# Binding an alanine-rich helix end with a nanobody

A surface made largely of alanine poses a chemical problem: its methyl groups offer little to grip and cannot form hydrogen bonds. The site studied here, on a carrier domain-containing protein from Planctomycetia, was such a surface. It was mostly helical, included the C-terminal end of the modelled chain, and had a few larger side chains scattered among its alanines.

Target sequence: MIPSPTAPDDLAAAMPAVVDLIRSVSEKARTRIIQPETLLLEELALDSLDMVRVVMLMEDRHGVSIDLDEVADMRTAGDVARSLAREARAAA

Starting nanobody: EVQLVESGGGLVQPGRSLTLSCAASGFTVSTWNMGWYRQAPGKQRELVAAIVGTLILYADSVKGRFTISRDNAKNSIYLQMNSLRPEDTALYYCAAREPGSSEIYWGQGTQVTVSS

This is the structural model for those sequences.
């Protein structure tokens, strides 16, 4: 199993799933426009507990395993999408 | 018992199309991670296409030409391969993994040869 770097097409494929995940965790995010550059804390008010829940749902819905060290480095919705795509390729 | 049976391989001319099929038993394709891999002589096995949850992923070399799909009623996945090139020549494997497991199940493979 050889993980691949995240490509722009992978980002586009994962963004809809990430938007759904974020909106499942946060009522404030439900009506917000969420783009890859959208900041998780500053724009969506997702704190560390919210991000733990996002990762738990991500692992459950997509059968992936997310490194907790990587979670600490997620700043944008695009960061989440890149992690999801990368781990989905590893989980394939 | 988990089993995967590939079919649909063959010899085709460049530019032509093939559809590969993978019939699964022992699990439900809709709930597992499913994929197509290929291995050309002298090369490592590489991912061609996968369905993981709601995500569909492709190798860069096949994007726009190949399409993975799933038919839950037949418990099968498919690989539609269009605009085939000689470099697509390989043994193609169906692969399945239960989410969260490290165990990958493989079929025996089906040969695709693209040659004039």
């Amino acid at each position: 199993m050889i993980p691949s770097p995240t490509a722009p097409d992978d980002l586009a494929a994962a963004m809809p799933a990430v938007v759904d995940l974020i909106r499942s965790v946060s009522e404030k995010a439900r009506t917000r426009i969420i783009q890859p550059e959208t900041l998780l804390l500053e724009e969506l008010a997702l704190d560390s507990l919210d991000m733990v829940r996002v990762v738990m749902l991500m692992e459950d819905r997509h059968g992936v395993s997310i490194d907790l060290d990587e979670v600490a480095d997620m700043r944008t919705a695009g960061d989440v999408a890149r992690s999801l795509a990368r781990e989905a390729r590893a989980a394939a | 018992e988990v089993q995967l049976v590939e079919s649909g391989g063959g010899l085709v001319q460049p530019g032509r199309s093939l559809t590969l099929s993978c019939a699964a038993s022992g699990f439900t394709v809709s709930t597992w991670n499913m994929g197509w891999y290929r291995q050309a002589p002298g090369k490592q096995r590489e991912l061609v296409a996968a369905i993981v949850g709601t995500l569909i992923l492709y190798a860069d070399s096949v994007k726009g030409r190949f399409t993975i799909s799933r038919d839950n009623a037949k418990n099968s996945i498919y690989l539609q391969m269009n605009s085939l090139r000689p470099e697509d020549t390989a043994l193609y494997y169906c692969a399945a993994r239960e989410p969260g497991s490290s165990e990958i199940y493989w079929g025996q493979g089906t040969q695709v040869t693209v040659s004039s």

All structures and outcomes described here came from computation, and none was measured at the bench.

In the starting model, the binder's CDR2 loop laid V52, L55 and L57 against the target's helices, while T54 touched target H62. Binder N33, Y37 and R97 formed hydrogen bonds to the backbone of the target's last residues, A90 to A92. The backbone of binder Y58 bonded to target R89, and framework K63 made a salt bridge with target D9. Each round applied an edit to the running best.

## Round 1: L55->D

The edit L55->D, in CDR2, ranked far lower than the starting design. The leucine had rested against target A14 and L84, whereas the aspartate variant could not be placed reliably. A carboxylate probably paid heavily for shedding water beside these nonpolar side chains.

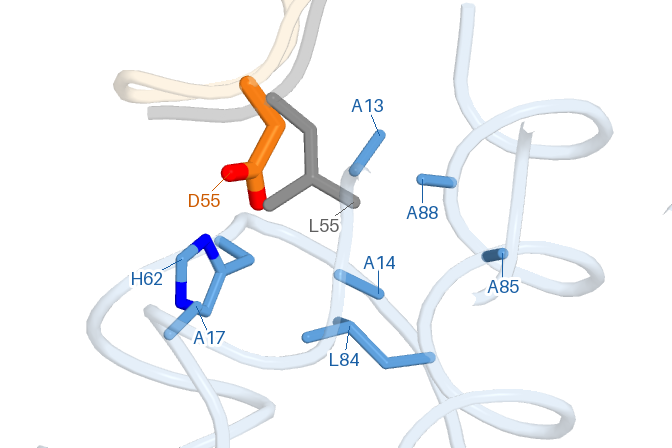
Binder edit L55->D laid onto the earlier pose, with the old side chain gray, the new one orange and target residues, including A14 and L84, blue. The close-ups each come from a single predicted structure, whose polar contacts are dashed; a bond that most other predictions lack is treated as absent in the text.

## Round 2: A50->L

With A50->L, also in CDR2, the nanobody was much less likely to bind, by the model. The alanine had only grazed target A92, and leucine left no dependable binding geometry. That light contact apparently did not mean there was room for a larger residue.

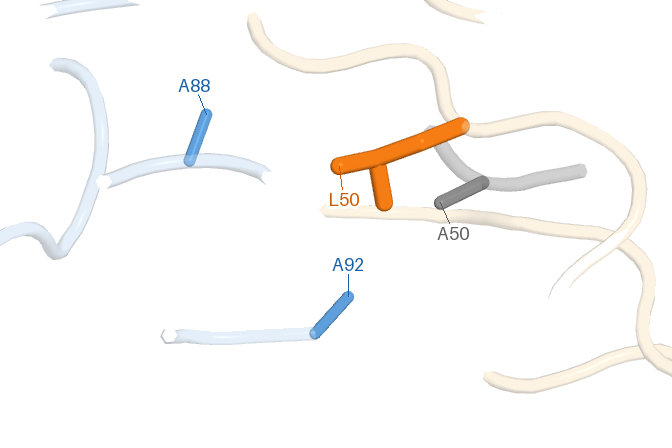
Binder edit A50->L beside target A88 and A92.

## Round 3: L55->W

Introducing an aromatic ring through L55->W sent the design far down the ranking. The leucine's fit against target A14 and L84 gave way to an uncertain pose. Hydrophobicity alone seemed insufficient here, perhaps because the rigid indole was too large for the patch.

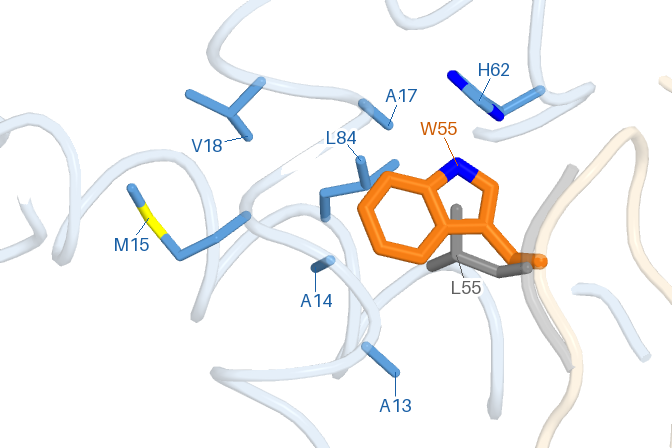
Binder edit L55->W superposed on the earlier pose, near target A14, A17 and L84.

## Round 4: E98->K

The charge reversal E98->K, in CDR3, left the rank essentially unchanged, and the starting design remained the running best. Neither glutamate nor lysine kept a lasting contact with the target, which plausibly explained the indifference to charge.

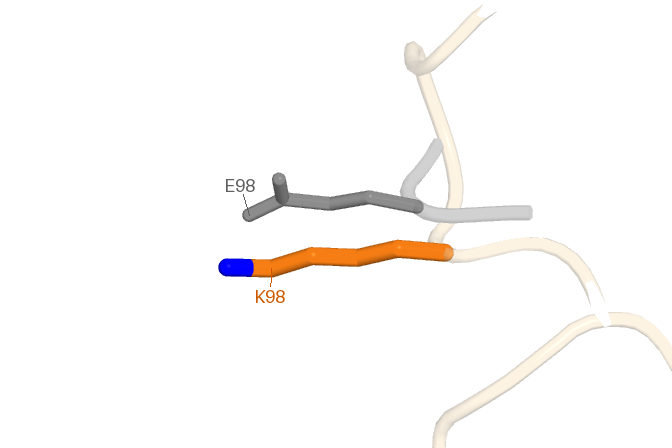
Binder edit E98->K, with no target residue near enough to draw.

## Round 5: R97->K

The CDR3 variant R97->K ranked far below the running best. Arginine had hydrogen-bonded to the backbone of target A90, A91 and A92 and leaned on A91; with lysine, the model found no convincing arrangement. Since the positive charge was preserved, the loss pointed to arginine's reach and its flat guanidinium group, which can donate to several oxygens at once.

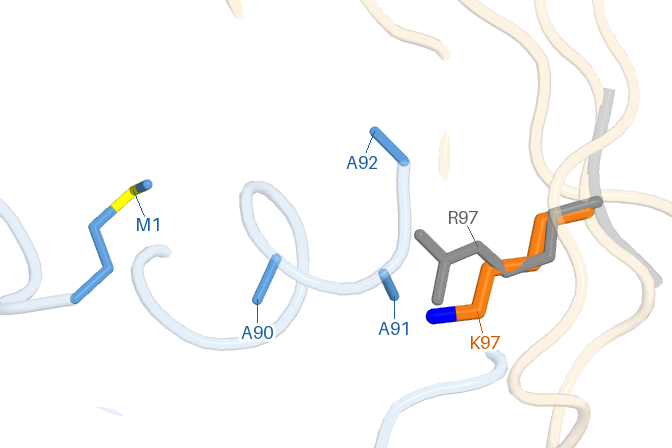
Binder edit R97->K with target M1, A90, A91 and A92.

## Round 6: G53->T

By the model, G53->T in CDR2 made the nanobody more likely to bind, and this variant became the running best. Glycine had scarcely reached target R61 and H62, but threonine both lay against H62 and hydrogen-bonded to it. Elsewhere, binder T54 lost its contact with that histidine, and binder N33 gained one with target A92. A short side chain bearing a hydroxyl and a methyl probably suited the imidazole, which offers polar nitrogens as well as a flat face.

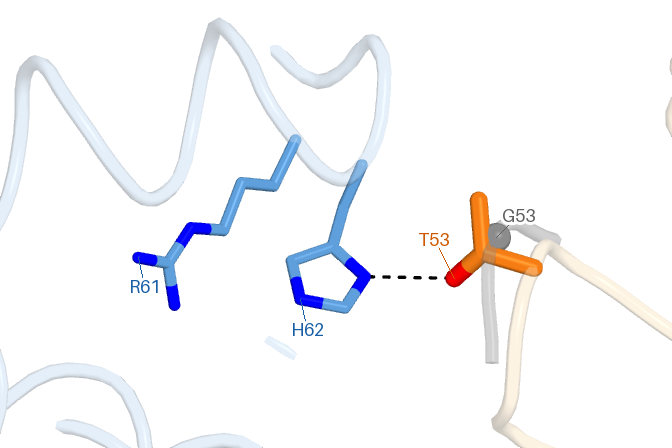
Binder edit G53->T next to target R61 and H62.

## Round 7: R97->Q

On the design now carrying T53, R97->Q ranked much lower. The arginine had bonded to the backbone of target A91 and A92, and the glutamine variant had no trustworthy pose. Glutamine can donate hydrogen bonds, but being shorter and neutral it was presumably a poor match for the electron-rich oxygens at a helix's C-terminal end.

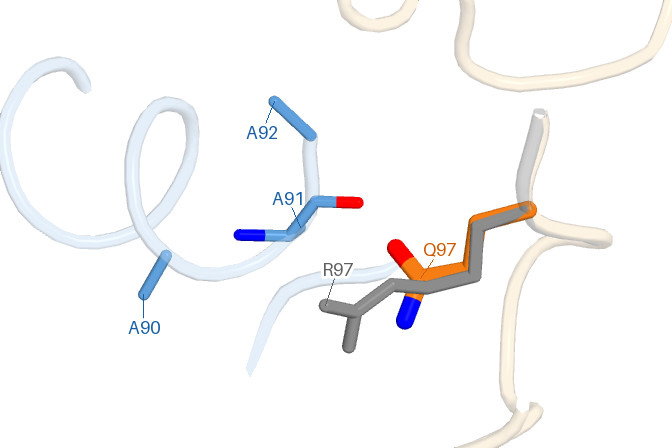
Binder edit R97->Q overlaid on the earlier pose, with target A90, A91 and A92.

## Round 8: N33->S

A large fall in rank followed N33->S, in CDR1. Asparagine had hydrogen-bonded to the backbone of target A91 while touching A91 and A92, and with serine the complex was no longer well defined. The smaller side chain, though still polar, may have been too short to do either job.

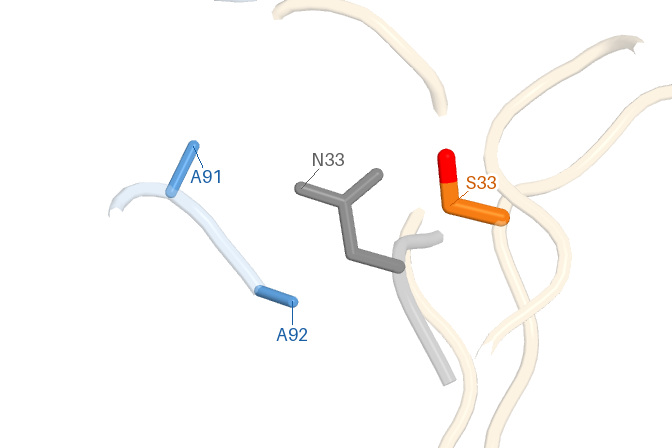
Binder edit N33->S beside target A91 and A92.

## Round 9: R97->Y

The model judged R97->Y far less likely to bind than the running best. In place of arginine's bonds to the backbone of target A91 and A92, it produced no credible placement. A stiff, uncharged ring with a lone hydroxyl probably could not reproduce the guanidinium's geometry.

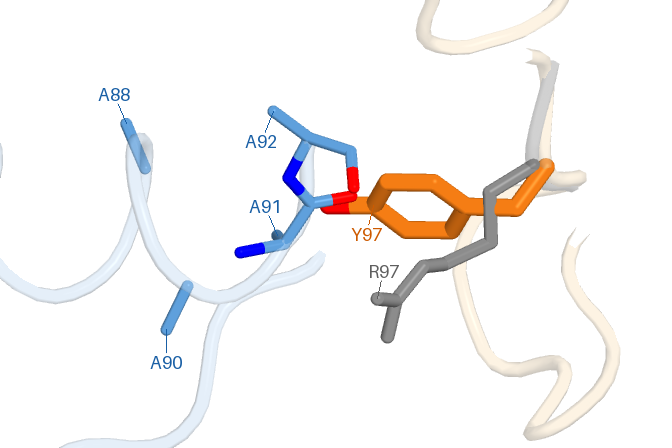
Binder edit R97->Y laid onto the earlier pose, near target A88 and A90 to A92.

## Round 10: E98->K

Applied again, now alongside T53, E98->K ranked about level with the running best and was not kept. As before, neither side chain engaged the target steadily, consistent with a position outside the interface.

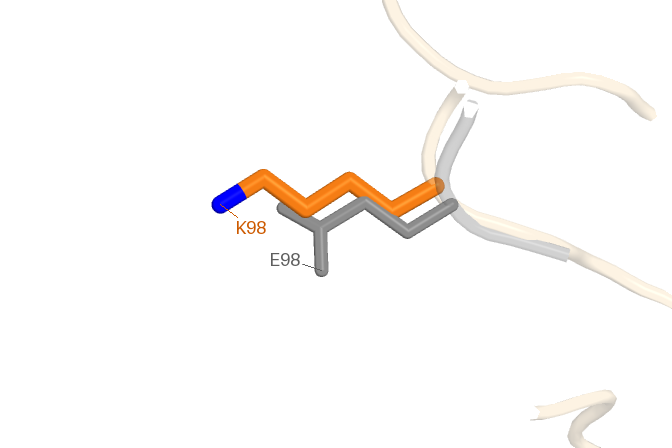
Binder edit E98->K, with no target residue within drawing distance.

## Round 11: I104->R

The CDR3 edit I104->R ranked higher and was carried forward with T53. Isoleucine had merely brushed target A92, whereas arginine hydrogen-bonded to the backbone of A90 and A92. A long, cationic donor seemed better suited than a hydrocarbon to this chain end.

The neighbouring contacts shifted too. Binder R97 gave up its bonds to target A91 and A92, binder L47 gained contact with target R89 and A92, and binder L57 reached target D10. The benefit may therefore have come partly from a wider adjustment of the interface.

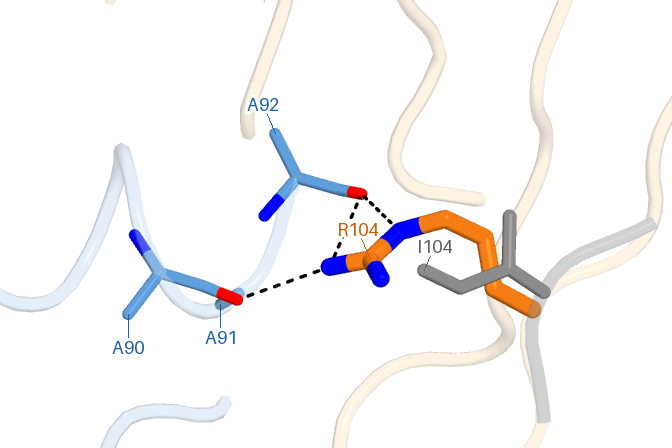
Binder edit I104->R with target A90, A91 and A92.

## Round 12: R97->L

With R104 in place, R97->L ranked lower. In the running best, R97 bonded to the backbone of target A90 and lay against A91 and A92; leucine retained only the contact with A91. The drop was milder than for the earlier edits at this position, possibly because R104 now shared the work, although leucine was never tried without it.

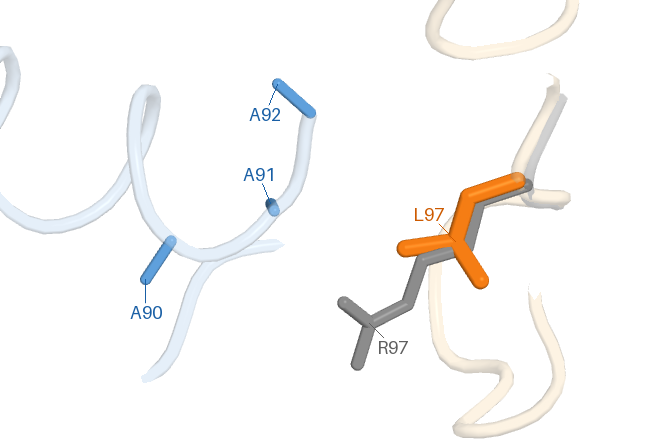
Binder edit R97->L near target A90, A91 and A92.

## Round 13: V52->I

Adding a methylene group in CDR2 through V52->I made binding far less likely, by the model. Valine had nestled against target A88 and A92, but the isoleucine variant could not be positioned with confidence. Alanines have no flexible side chain to move aside, so even this small addition may have overfilled the space.

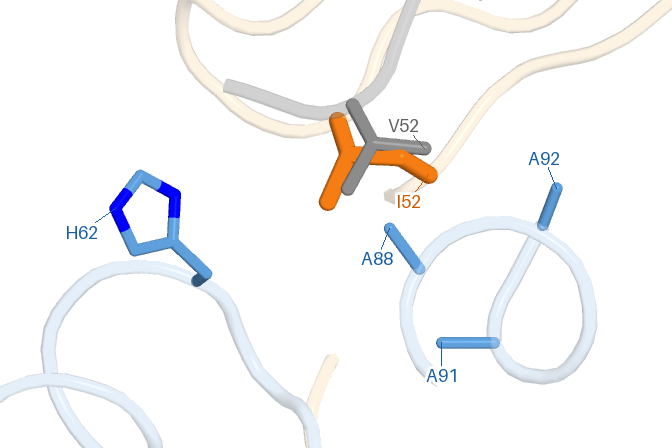
Binder edit V52->I among target H62, A88, A91 and A92.

## Round 14: R97->H

The variant R97->H fell far below the running best. Histidine touched target A91 and bonded to its backbone, replacing arginine's bond to A90, while both this position and binder L47 lost contact with target A92. A shorter, mostly neutral ring may have served the helix end poorly, but the contacts did not explain why it fared worse than leucine.

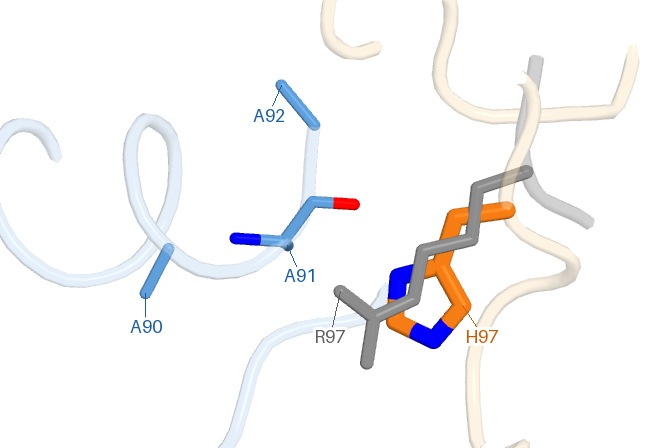
Binder edit R97->H beside target A90, A91 and A92.

## Round 15: L55->I

Exchanging isomers through L55->I raised the rank and gave a new running best. Leucine had contacted target A14 and L84; isoleucine kept L84 and met A13 and A88 in place of A14. The gain came even though binder L47 lost its contacts with target R89 and A92, and binder R104 lost its bond to target A90. Branching nearer the backbone probably fitted the patch better, while preserving the size and nonpolar character that the tryptophan and aspartate edits had disturbed.

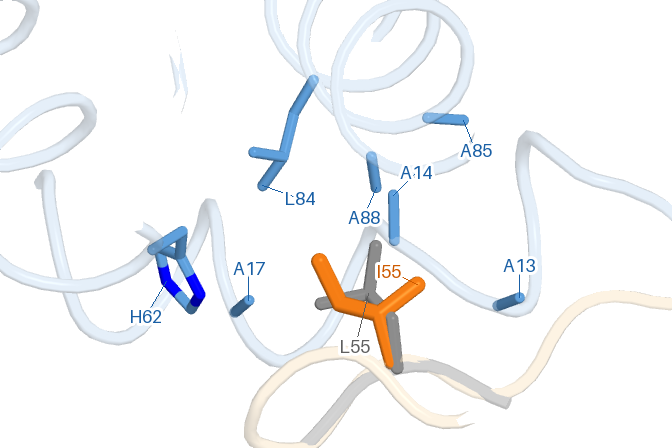
Binder edit L55->I with target residues including A13, A14, L84 and A88.

## Round 16: T53->L

The edit T53->L ranked far lower, so threonine stayed. Leucine still lay against target H62 but could not hydrogen-bond to it. Together with the glycine comparison, this suggested that the hydroxyl mattered, although leucine's greater bulk may also have contributed.

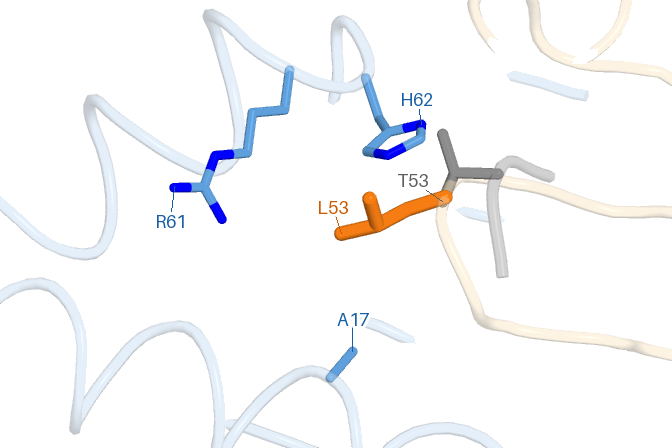
Binder edit T53->L near target A17, R61 and H62.

## The final design: G53->T/L55->I/I104->R

The best design overall was the product of round 15, G53->T/L55->I/I104->R. It ranked far higher than the starting nanobody, and its interface was predicted with confidence.

Final sequence: EVQLVESGGGLVQPGRSLTLSCAASGFTVSTWNMGWYRQAPGKQRELVAAIVTTIILYADSVKGRFTISRDNAKNSIYLQMNSLRPEDTALYYCAAREPGSSERYWGQGTQVTVSS

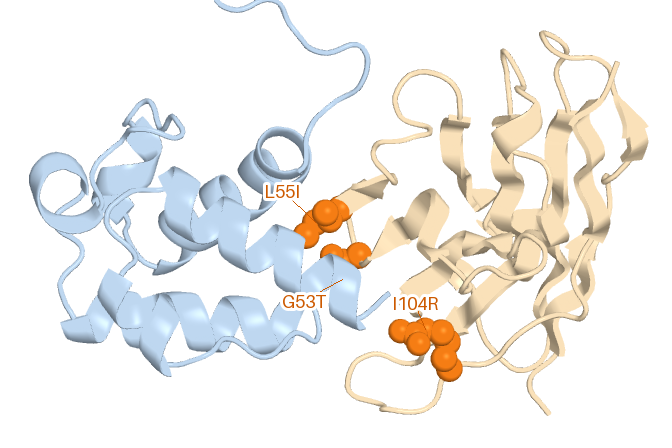
The whole final complex, with the target pale blue, the binder pale orange and the side chains changed by G53->T/L55->I/I104->R as orange spheres.

## What the predictions favored

At the target's chain end, the predictions favored hydrogen-bond donors directed at the backbone. In the final model, binder R97 bonded to target A90, binder N33 to target A91, and binder Y37 and R104 to target A92. Arginine outranked every alternative tried at position 97 and also isoleucine at 104, while asparagine outranked serine at 33.

Along the helices, they favored closely sized aliphatic residues in the binder: valine at 52 against target A88 and A92, and isoleucine at 55 against target A13, L84 and A88. Target H62 was best served by a small, hydrogen-bonding threonine at binder position 53. Binder L57 and Y58 also supported the interface near target R89, though, like Y37, they were never varied.

The predictions were indifferent to charge reversal at binder position 98. They argued against added bulk at 50 and 52, an acid or large ring at 55, a larger nonpolar residue at 53, and shorter donors at 33 and 97, however conservative such edits appeared in the sequence.